A surface that mixes exposed hydrocarbon with charges of both signs poses a double problem: a binder must cover the nonpolar groups without stranding the charged ones away from water or a partner. The site considered here, on a RelE/StbE family mRNA interferase toxin of a type II toxin-antitoxin system from Methanomicrobiales, was of this kind, with leucines and isoleucines lying among acidic and basic residues.

Target sequence: MTKIEIKRDVERYLEKNLSIAEDIIDKIKKCLGEYLFVNINSCNKHELKGNCKGFWRLHVPHDHVVIYVIEGAEPNRYAAVLKIMTEKKYHNWLKSC

Starting nanobody (VHH) sequence: EVQLVESGGGVVQPGGSLRLSCAASGFIIEISYMSWVRQAPGKGPEWVSSIAQLNGETLYADSVKGRFTISRDNSKNTLYLQMNSLRPEDTALYYCARDKDDGGGGDYEYSSQGTLVTVSS

Co-folded model of the target and the binder:
Amino acid sequence: MTKIEIKRDVERYLEKNLSIAEDIIDKIKKCLGEYLFVNINSCNKHELKGNCKGFWRLHVPHDHVVIYVIEGAEPNRYAAVLKIMTEKKYHNWLKSC
Amino acid sequence: EVQLVESGGGVVQPGGSLRLSCAASGFIIEISYMSWVRQAPGKGPEWVSSIAQLNGETLYADSVKGRFTISRDNSKNTLYLQMNSLRPEDTALYYCARDKDDGGGGDYEYSSQGTLVTVSS
Repeated sequence: MTKIEIKRDVERYLEKNLSIAEDIIDKIKKCLGEYLFVNINSCNKHELKGNCKGFWRLHVPHDHVVIYVIEGAEPNRYAAVLKIMTEKKYHNWLKSC
Repeated sequence: EVQLVESGGGVVQPGGSLRLSCAASGFIIEISYMSWVRQAPGKGPEWVSSIAQLNGETLYADSVKGRFTISRDNSKNTLYLQMNSLRPEDTALYYCARDKDDGGGGDYEYSSQGTLVTVSS
């Protein structure tokens, strides 16, 4: 499994939401660790457009979305997870892009 | 509230083994960089071992490589250090810490109080 960096704000969110954290962590490990550069149907990942170009989003369980970037250089590129929010907040956050 | 509570220290003969445990509450060790650090009497802190967030990649100081094994049990939110082939120079206060950065850096956000390991006949 490739390296995944979790930023502190995301760590704190998960620690405040323990009932959903395990499911979300499992999805992050699968989609950003095992399948970072491979499209699989269970990993709904997209690079964002416009002013948010360079950011990626992954849908995770419990109606949440994580925002990540690809960091590092070949052959050691990895995902850095910058934000996590509900789907509702994600659509509102897109307006600030 | 963040807490790190370690246990498993004691007195052991040279060549013996001990297993240290560090139970975490208030944060998730699987998504943290976790380290073991030791401090011998009259000396500064010495990094011993780290385990990376998520992928669980391990690192060891040269002085313990091949003798010590860091591990974690994510379901118990607990960090471990298995210490084998112990030597008198391993005598120290051992504590676990959540690394502020990417491990091994010596800049720790939280640390436990420590458990004493004495290797003596």

All structures and changes in binding described here were computational predictions, not experimental observations. Residues were numbered sequentially along each chain, not by an antibody scheme, and belong to the nanobody unless assigned to the target. Each variant was made from, and compared with, the best design up to that point, termed the parent sequence.

The mutations I28W and I31Y replaced two isoleucines that both lay against target L14 and I25. Binder I28 also contacted target L18 and E15, with a backbone hydrogen bond to the latter, while I31 touched target E11. The variant was expected to be a far weaker binder. It could not be placed reliably on the target, possibly because two large rings did not fit against this helical surface.

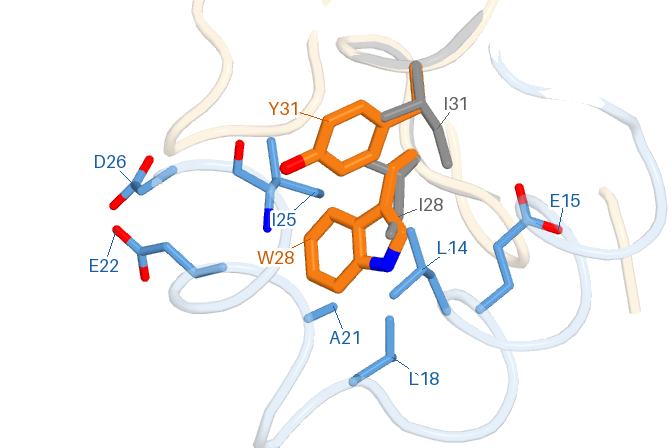
I28W and I31Y laid onto the parent pose near target L14, E15, L18 and I25, with old side chains in gray, new ones in orange and target residues in blue. The close-ups each come from a single predicted structure, whose polar contacts are dashed; the text counts only contacts that most of the models share.

I31L moved the branch point of the side chain resting on target E11, L14 and I25. This mutation was predicted to be tolerated, without gain, and was not kept. Leucine reached the same three residues, although Q53 lost contact with target E5. An aliphatic group of equal size apparently served about as well.

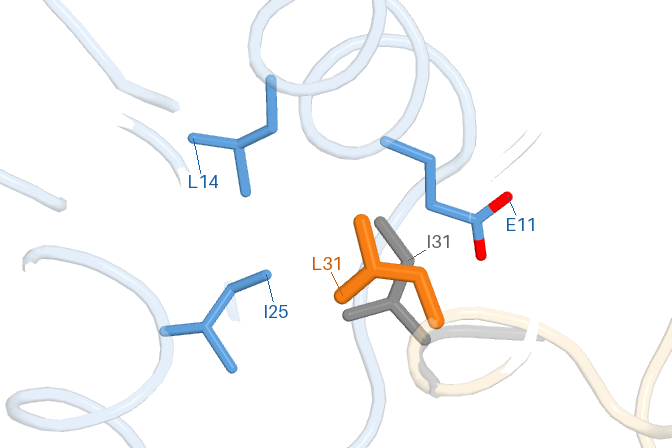
I31L beside target E11, L14 and I25.

Q53L was combined with N55T. Q53 had rested on the target loop residues E5 and I6 and formed hydrogen bonds to the target I6 backbone and to target E11, while N55 lay against target K3. The pair was predicted to be damaging, and no dependable binding geometry emerged. Leucine cannot make the side-chain hydrogen bonds of glutamine, a plausible cause, although N55T may have contributed.

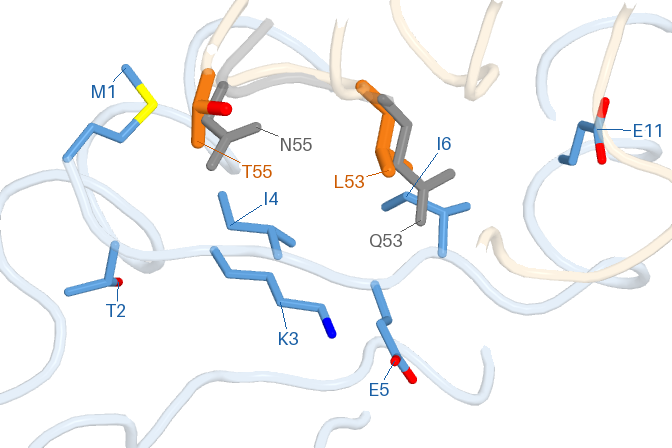
Q53L and N55T with target K3, I4, E5, I6 and E11.

In the variant carrying G26S and Y33F, the original glycine had no consistent target partner and the tyrosine only grazed target K3. Predicted binding was essentially unchanged, so the parent sequence stood. S26 brushed target E15, F33 made no lasting contact, and E109 settled against target R8. Both mutations were probably too mild and peripheral to matter.

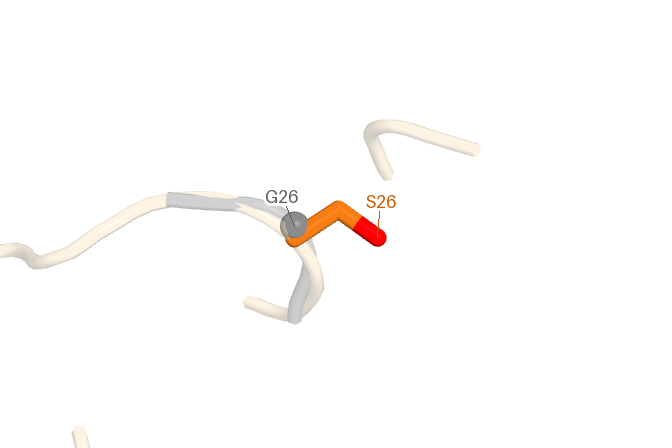
G26S, with no target residue near enough to be drawn.

L54D and R98E introduced two carboxylates. L54 had been seated against target I4, I6 and K29, and R98 had formed salt bridges with target E11 and E15. Together the mutations were predicted to be severely damaging, and the complex was poorly defined. Either could have been responsible, since one put a charge on a nonpolar patch and the other set an acid opposite two acids.

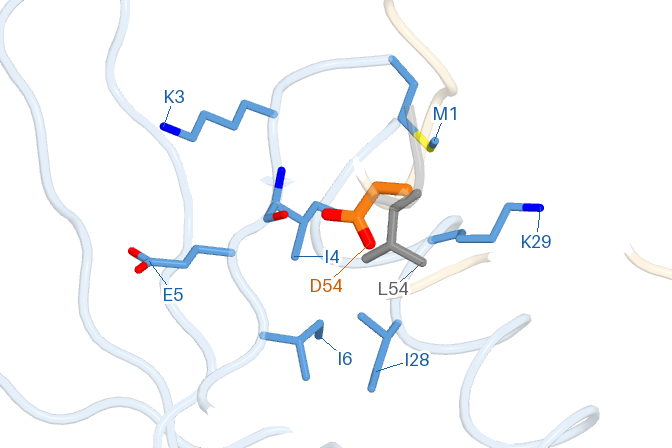
L54D laid onto the parent pose, with target I4, I6, I28 and K29.

Another variant paired I31T, at the contact with target E11, L14 and I25, with R98Y, at the salt bridges to target E11 and E15. A much weaker binder was expected. Its position on the target was uncertain, and the likely costs, less nonpolar surface and a lost positive charge, could not be separated.

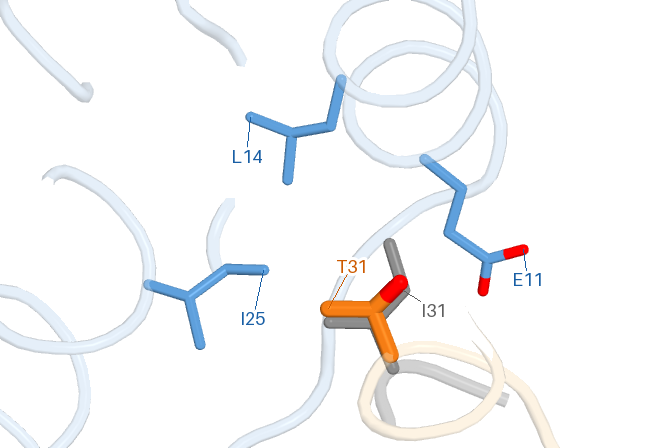
I31T with target E11, L14 and I25.

I31V and E109D each removed one carbon, from the isoleucine touching target E11, L14 and I25 and from the glutamate paired with target R8. The combination was predicted to be tolerated but was not carried forward. D109 preserved the salt bridge, whereas V31 reached only target I25. Binder I28 also stopped packing against target E15, as did Q53 against target E5, suggesting that the interface could absorb modest losses of contact.

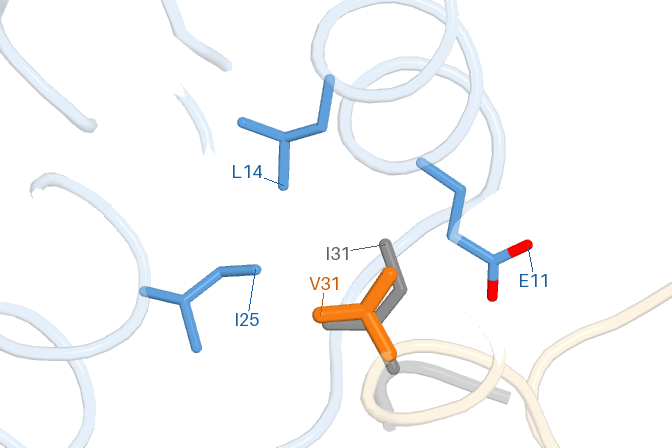
I31V near target E11, L14 and I25.

Q53G removed the side chain that engaged target E5, I6 and E11, and the accompanying K100D reversed the charge of a residue with a backbone hydrogen bond to target R8. The prediction was for far weaker binding, with no trustworthy placement of the nanobody. Glycine may have both sacrificed contacts and loosened the loop, while aspartate added negative charge near a partly acidic site.

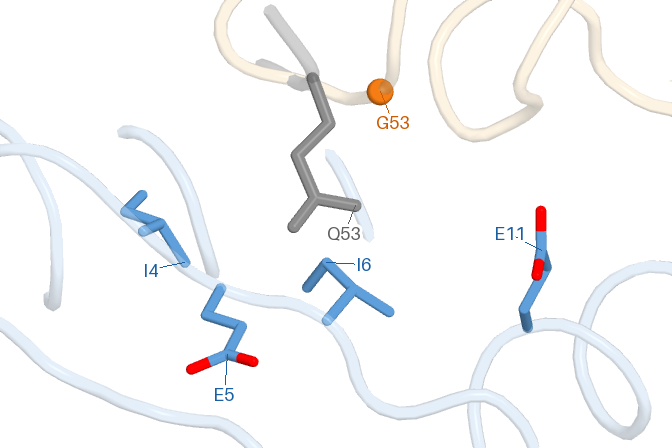
Q53G with target I4, E5, I6 and E11.

N55D and R98L altered, respectively, the neighbour of target K3 and the salt-bridge partner of target E11 and E15. This variant was expected to be a weaker binder, and the starting design remained the parent sequence. New contacts could not be assigned with confidence. All three variants that had removed the positive charge at position 98 fared poorly, which suggested a role for it, although each carried a second mutation.

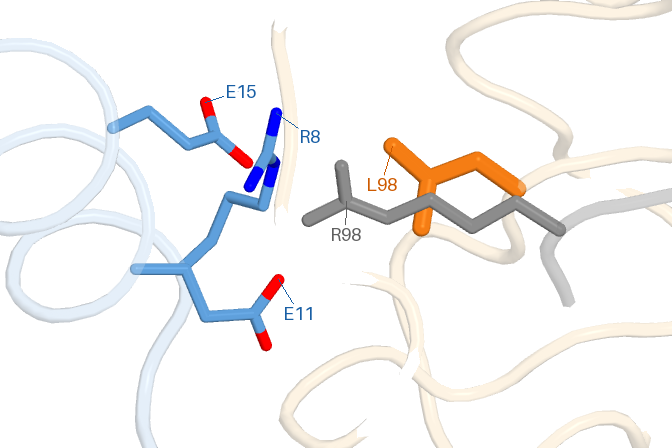
R98L with target R8, E11 and E15.

Y33N exchanged the ring that grazed target K3 for a small amide. It was predicted to be advantageous and entered the parent sequence. N33 had no persistent target contact, Q53 no longer packed against target E5 or I6, and K100 lost its hydrogen bond to target R8. The contacts therefore did not explain the gain.

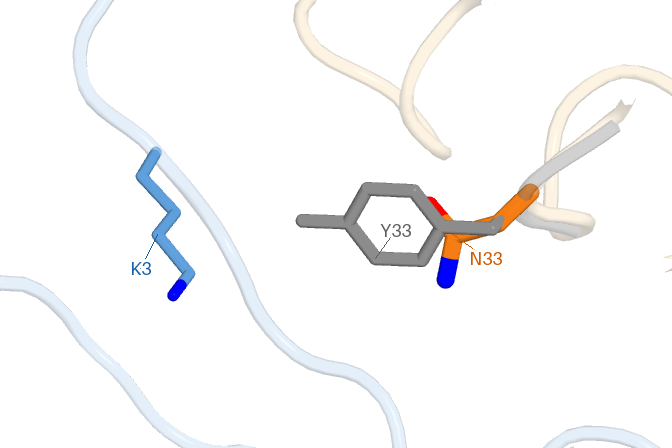
Y33N beside target K3.

N33F and G103S then changed two residues that lacked regular contact with the target. Weaker binding was predicted. Neither new side chain engaged the target, although Q53 regained target I6 and D102 formed a salt bridge with target K3. These contacts did not account for the decline. Restoring a ring at position 33 may have undone the benefit of asparagine, but G103S was not tested separately.

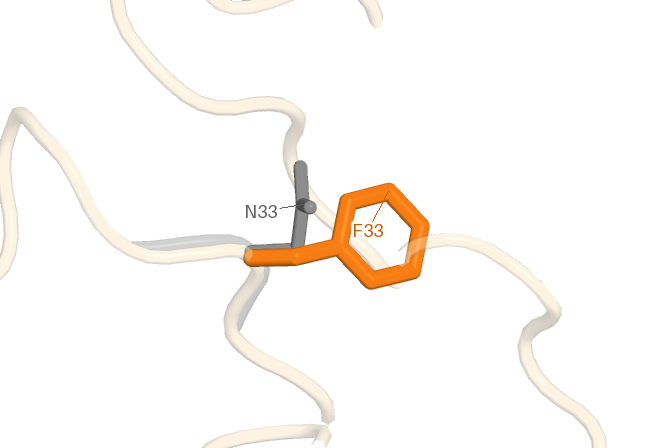
N33F, with no target residue within drawing distance.

The single mutation E30I replaced the glutamate that formed a salt bridge with target K29. It was predicted to be damaging. Isoleucine only skimmed target I25 and K29, and although Q53 recovered its packing against target E5 and I6, D101 came near the like charge of target E5. Marginal nonpolar contact seemed a poor exchange for the ion pair.

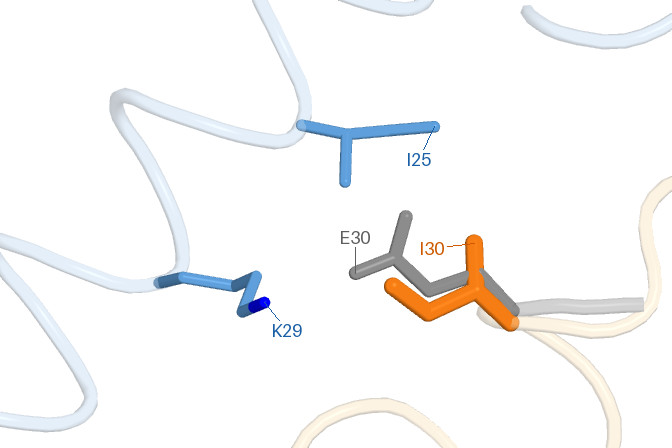
E30I with target I25 and K29.

L54Y put an aromatic ring where leucine had met target I4, I6 and K29. This variant was expected to be a far weaker binder, and it adopted no reliable pose. Tyrosine was probably too bulky or too polar for the patch, consistent with the result for the variant containing L54D.

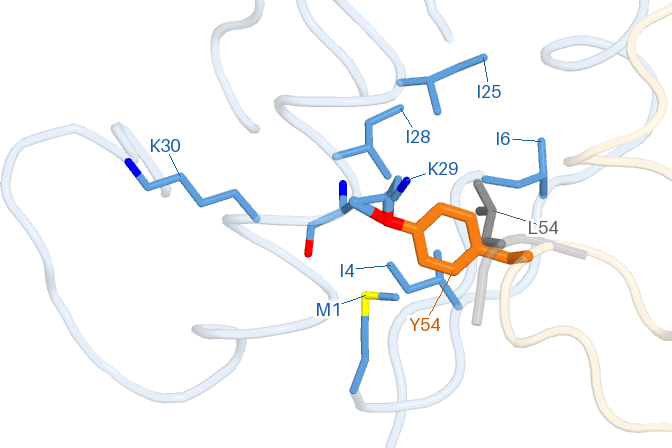
L54Y among target I4, I6, I25, I28 and K29.

I31Y was also made alone, at the contact with target E11, L14 and I25. The mutation was predicted to be damaging. Tyrosine kept all three partners, and new contacts joined S32 to target E11, L54 to target I25 and D99 to target R8. However, binder I28 lost target L14 and I25, and Q53 lost its hydrogen bond to target E11. The ring appeared to fit only at the expense of its neighbours.

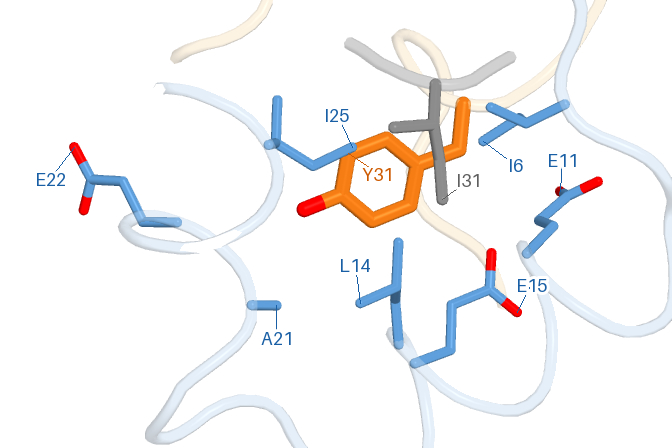
I31Y with target E11, L14, E15 and I25.

R98K was introduced with D102S. R98 had bridged target E11 and E15 while lying near the like charge of target R8, and D102 had no stable partner in the parent sequence. The result was expected to be a stronger binder, and both mutations were kept. K98 remained near target R8 and paired only with target E11, while S102 lightly touched target E5. Q53 regained target E5 but lost its hydrogen bond to target E11. Removing an acid that had approached target E5 in the starting design may have helped, but neither mutation could be credited alone.

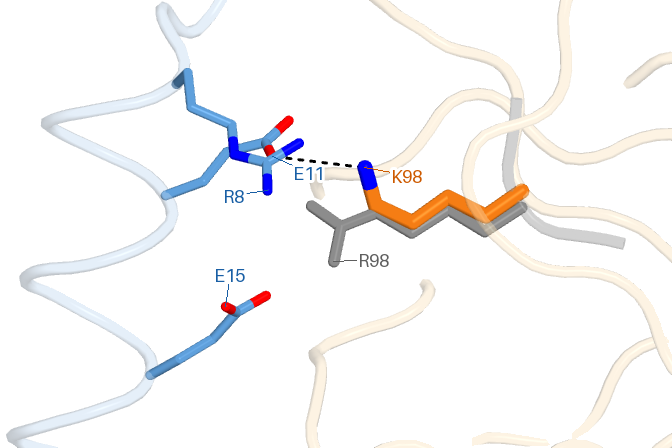
R98K with target R8, E11 and E15.

S32L and E109S replaced a serine in glancing contact with target E11 and the glutamate that formed a salt bridge with target R8. The pair was predicted to be advantageous and was retained. L32 lay against target E11, presumably along its methylene groups, whereas S109 had no consistent partner. The added packing may have outweighed the lost ion pair, although the two effects were not isolated.

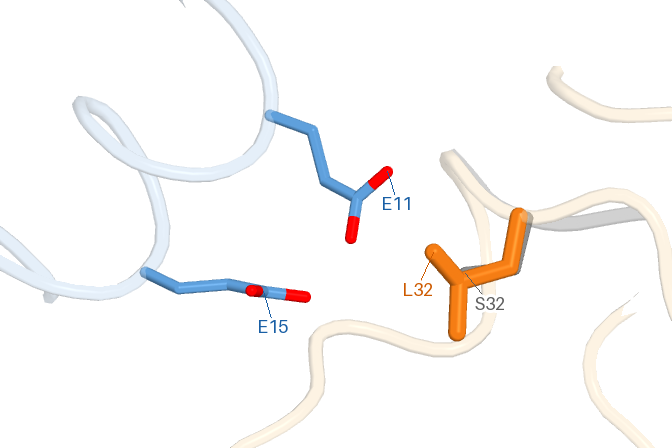
S32L with target E11 and E15.

The best design thus carried S32L, Y33N, R98K, D102S and E109S. It was expected to be a far stronger binder than the starting nanobody, and its interface was modelled with moderate confidence.

Final sequence: EVQLVESGGGVVQPGGSLRLSCAASGFIIEILNMSWVRQAPGKGPEWVSSIAQLNGETLYADSVKGRFTISRDNSKNTLYLQMNSLRPEDTALYYCAKDKDSGGGGDYSYSSQGTLVTVSS

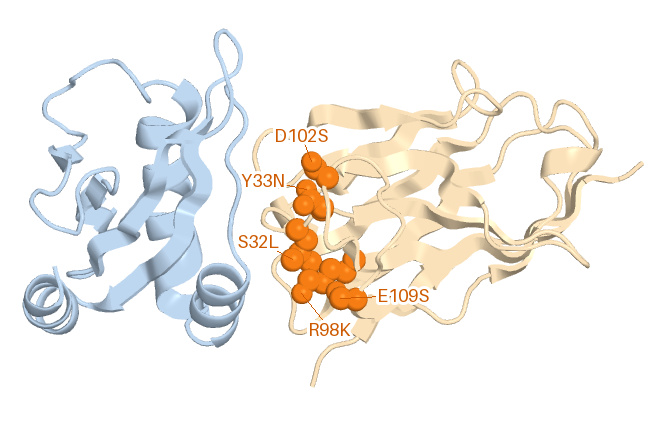
The final complex, with the target in pale blue, the nanobody in pale orange and side chains that differ from the start as orange spheres.

Overall, the predictions favored an aliphatic core, with binder I28 and I31 on the helical patch around target L14 and I25, and L54 against target I4, I6 and K29. Position 31 also accepted leucine or valine. Around this core they favored an acid at position 30 opposite target K29 and, on the evidence of paired mutations, glutamine at 53 to hydrogen-bond with the target I6 backbone, a positive charge at 98 facing target E11, and leucine at 32 against that same glutamate. Asparagine was preferred to an aromatic ring at position 33 for reasons that remained unclear, and the salt bridge from position 109 was dispensable. The changes to avoid, according to the predictions, were aromatic or polar replacements in the aliphatic core, loss of the glutamine at 53, and removal of the complementary charges at 30 and 98.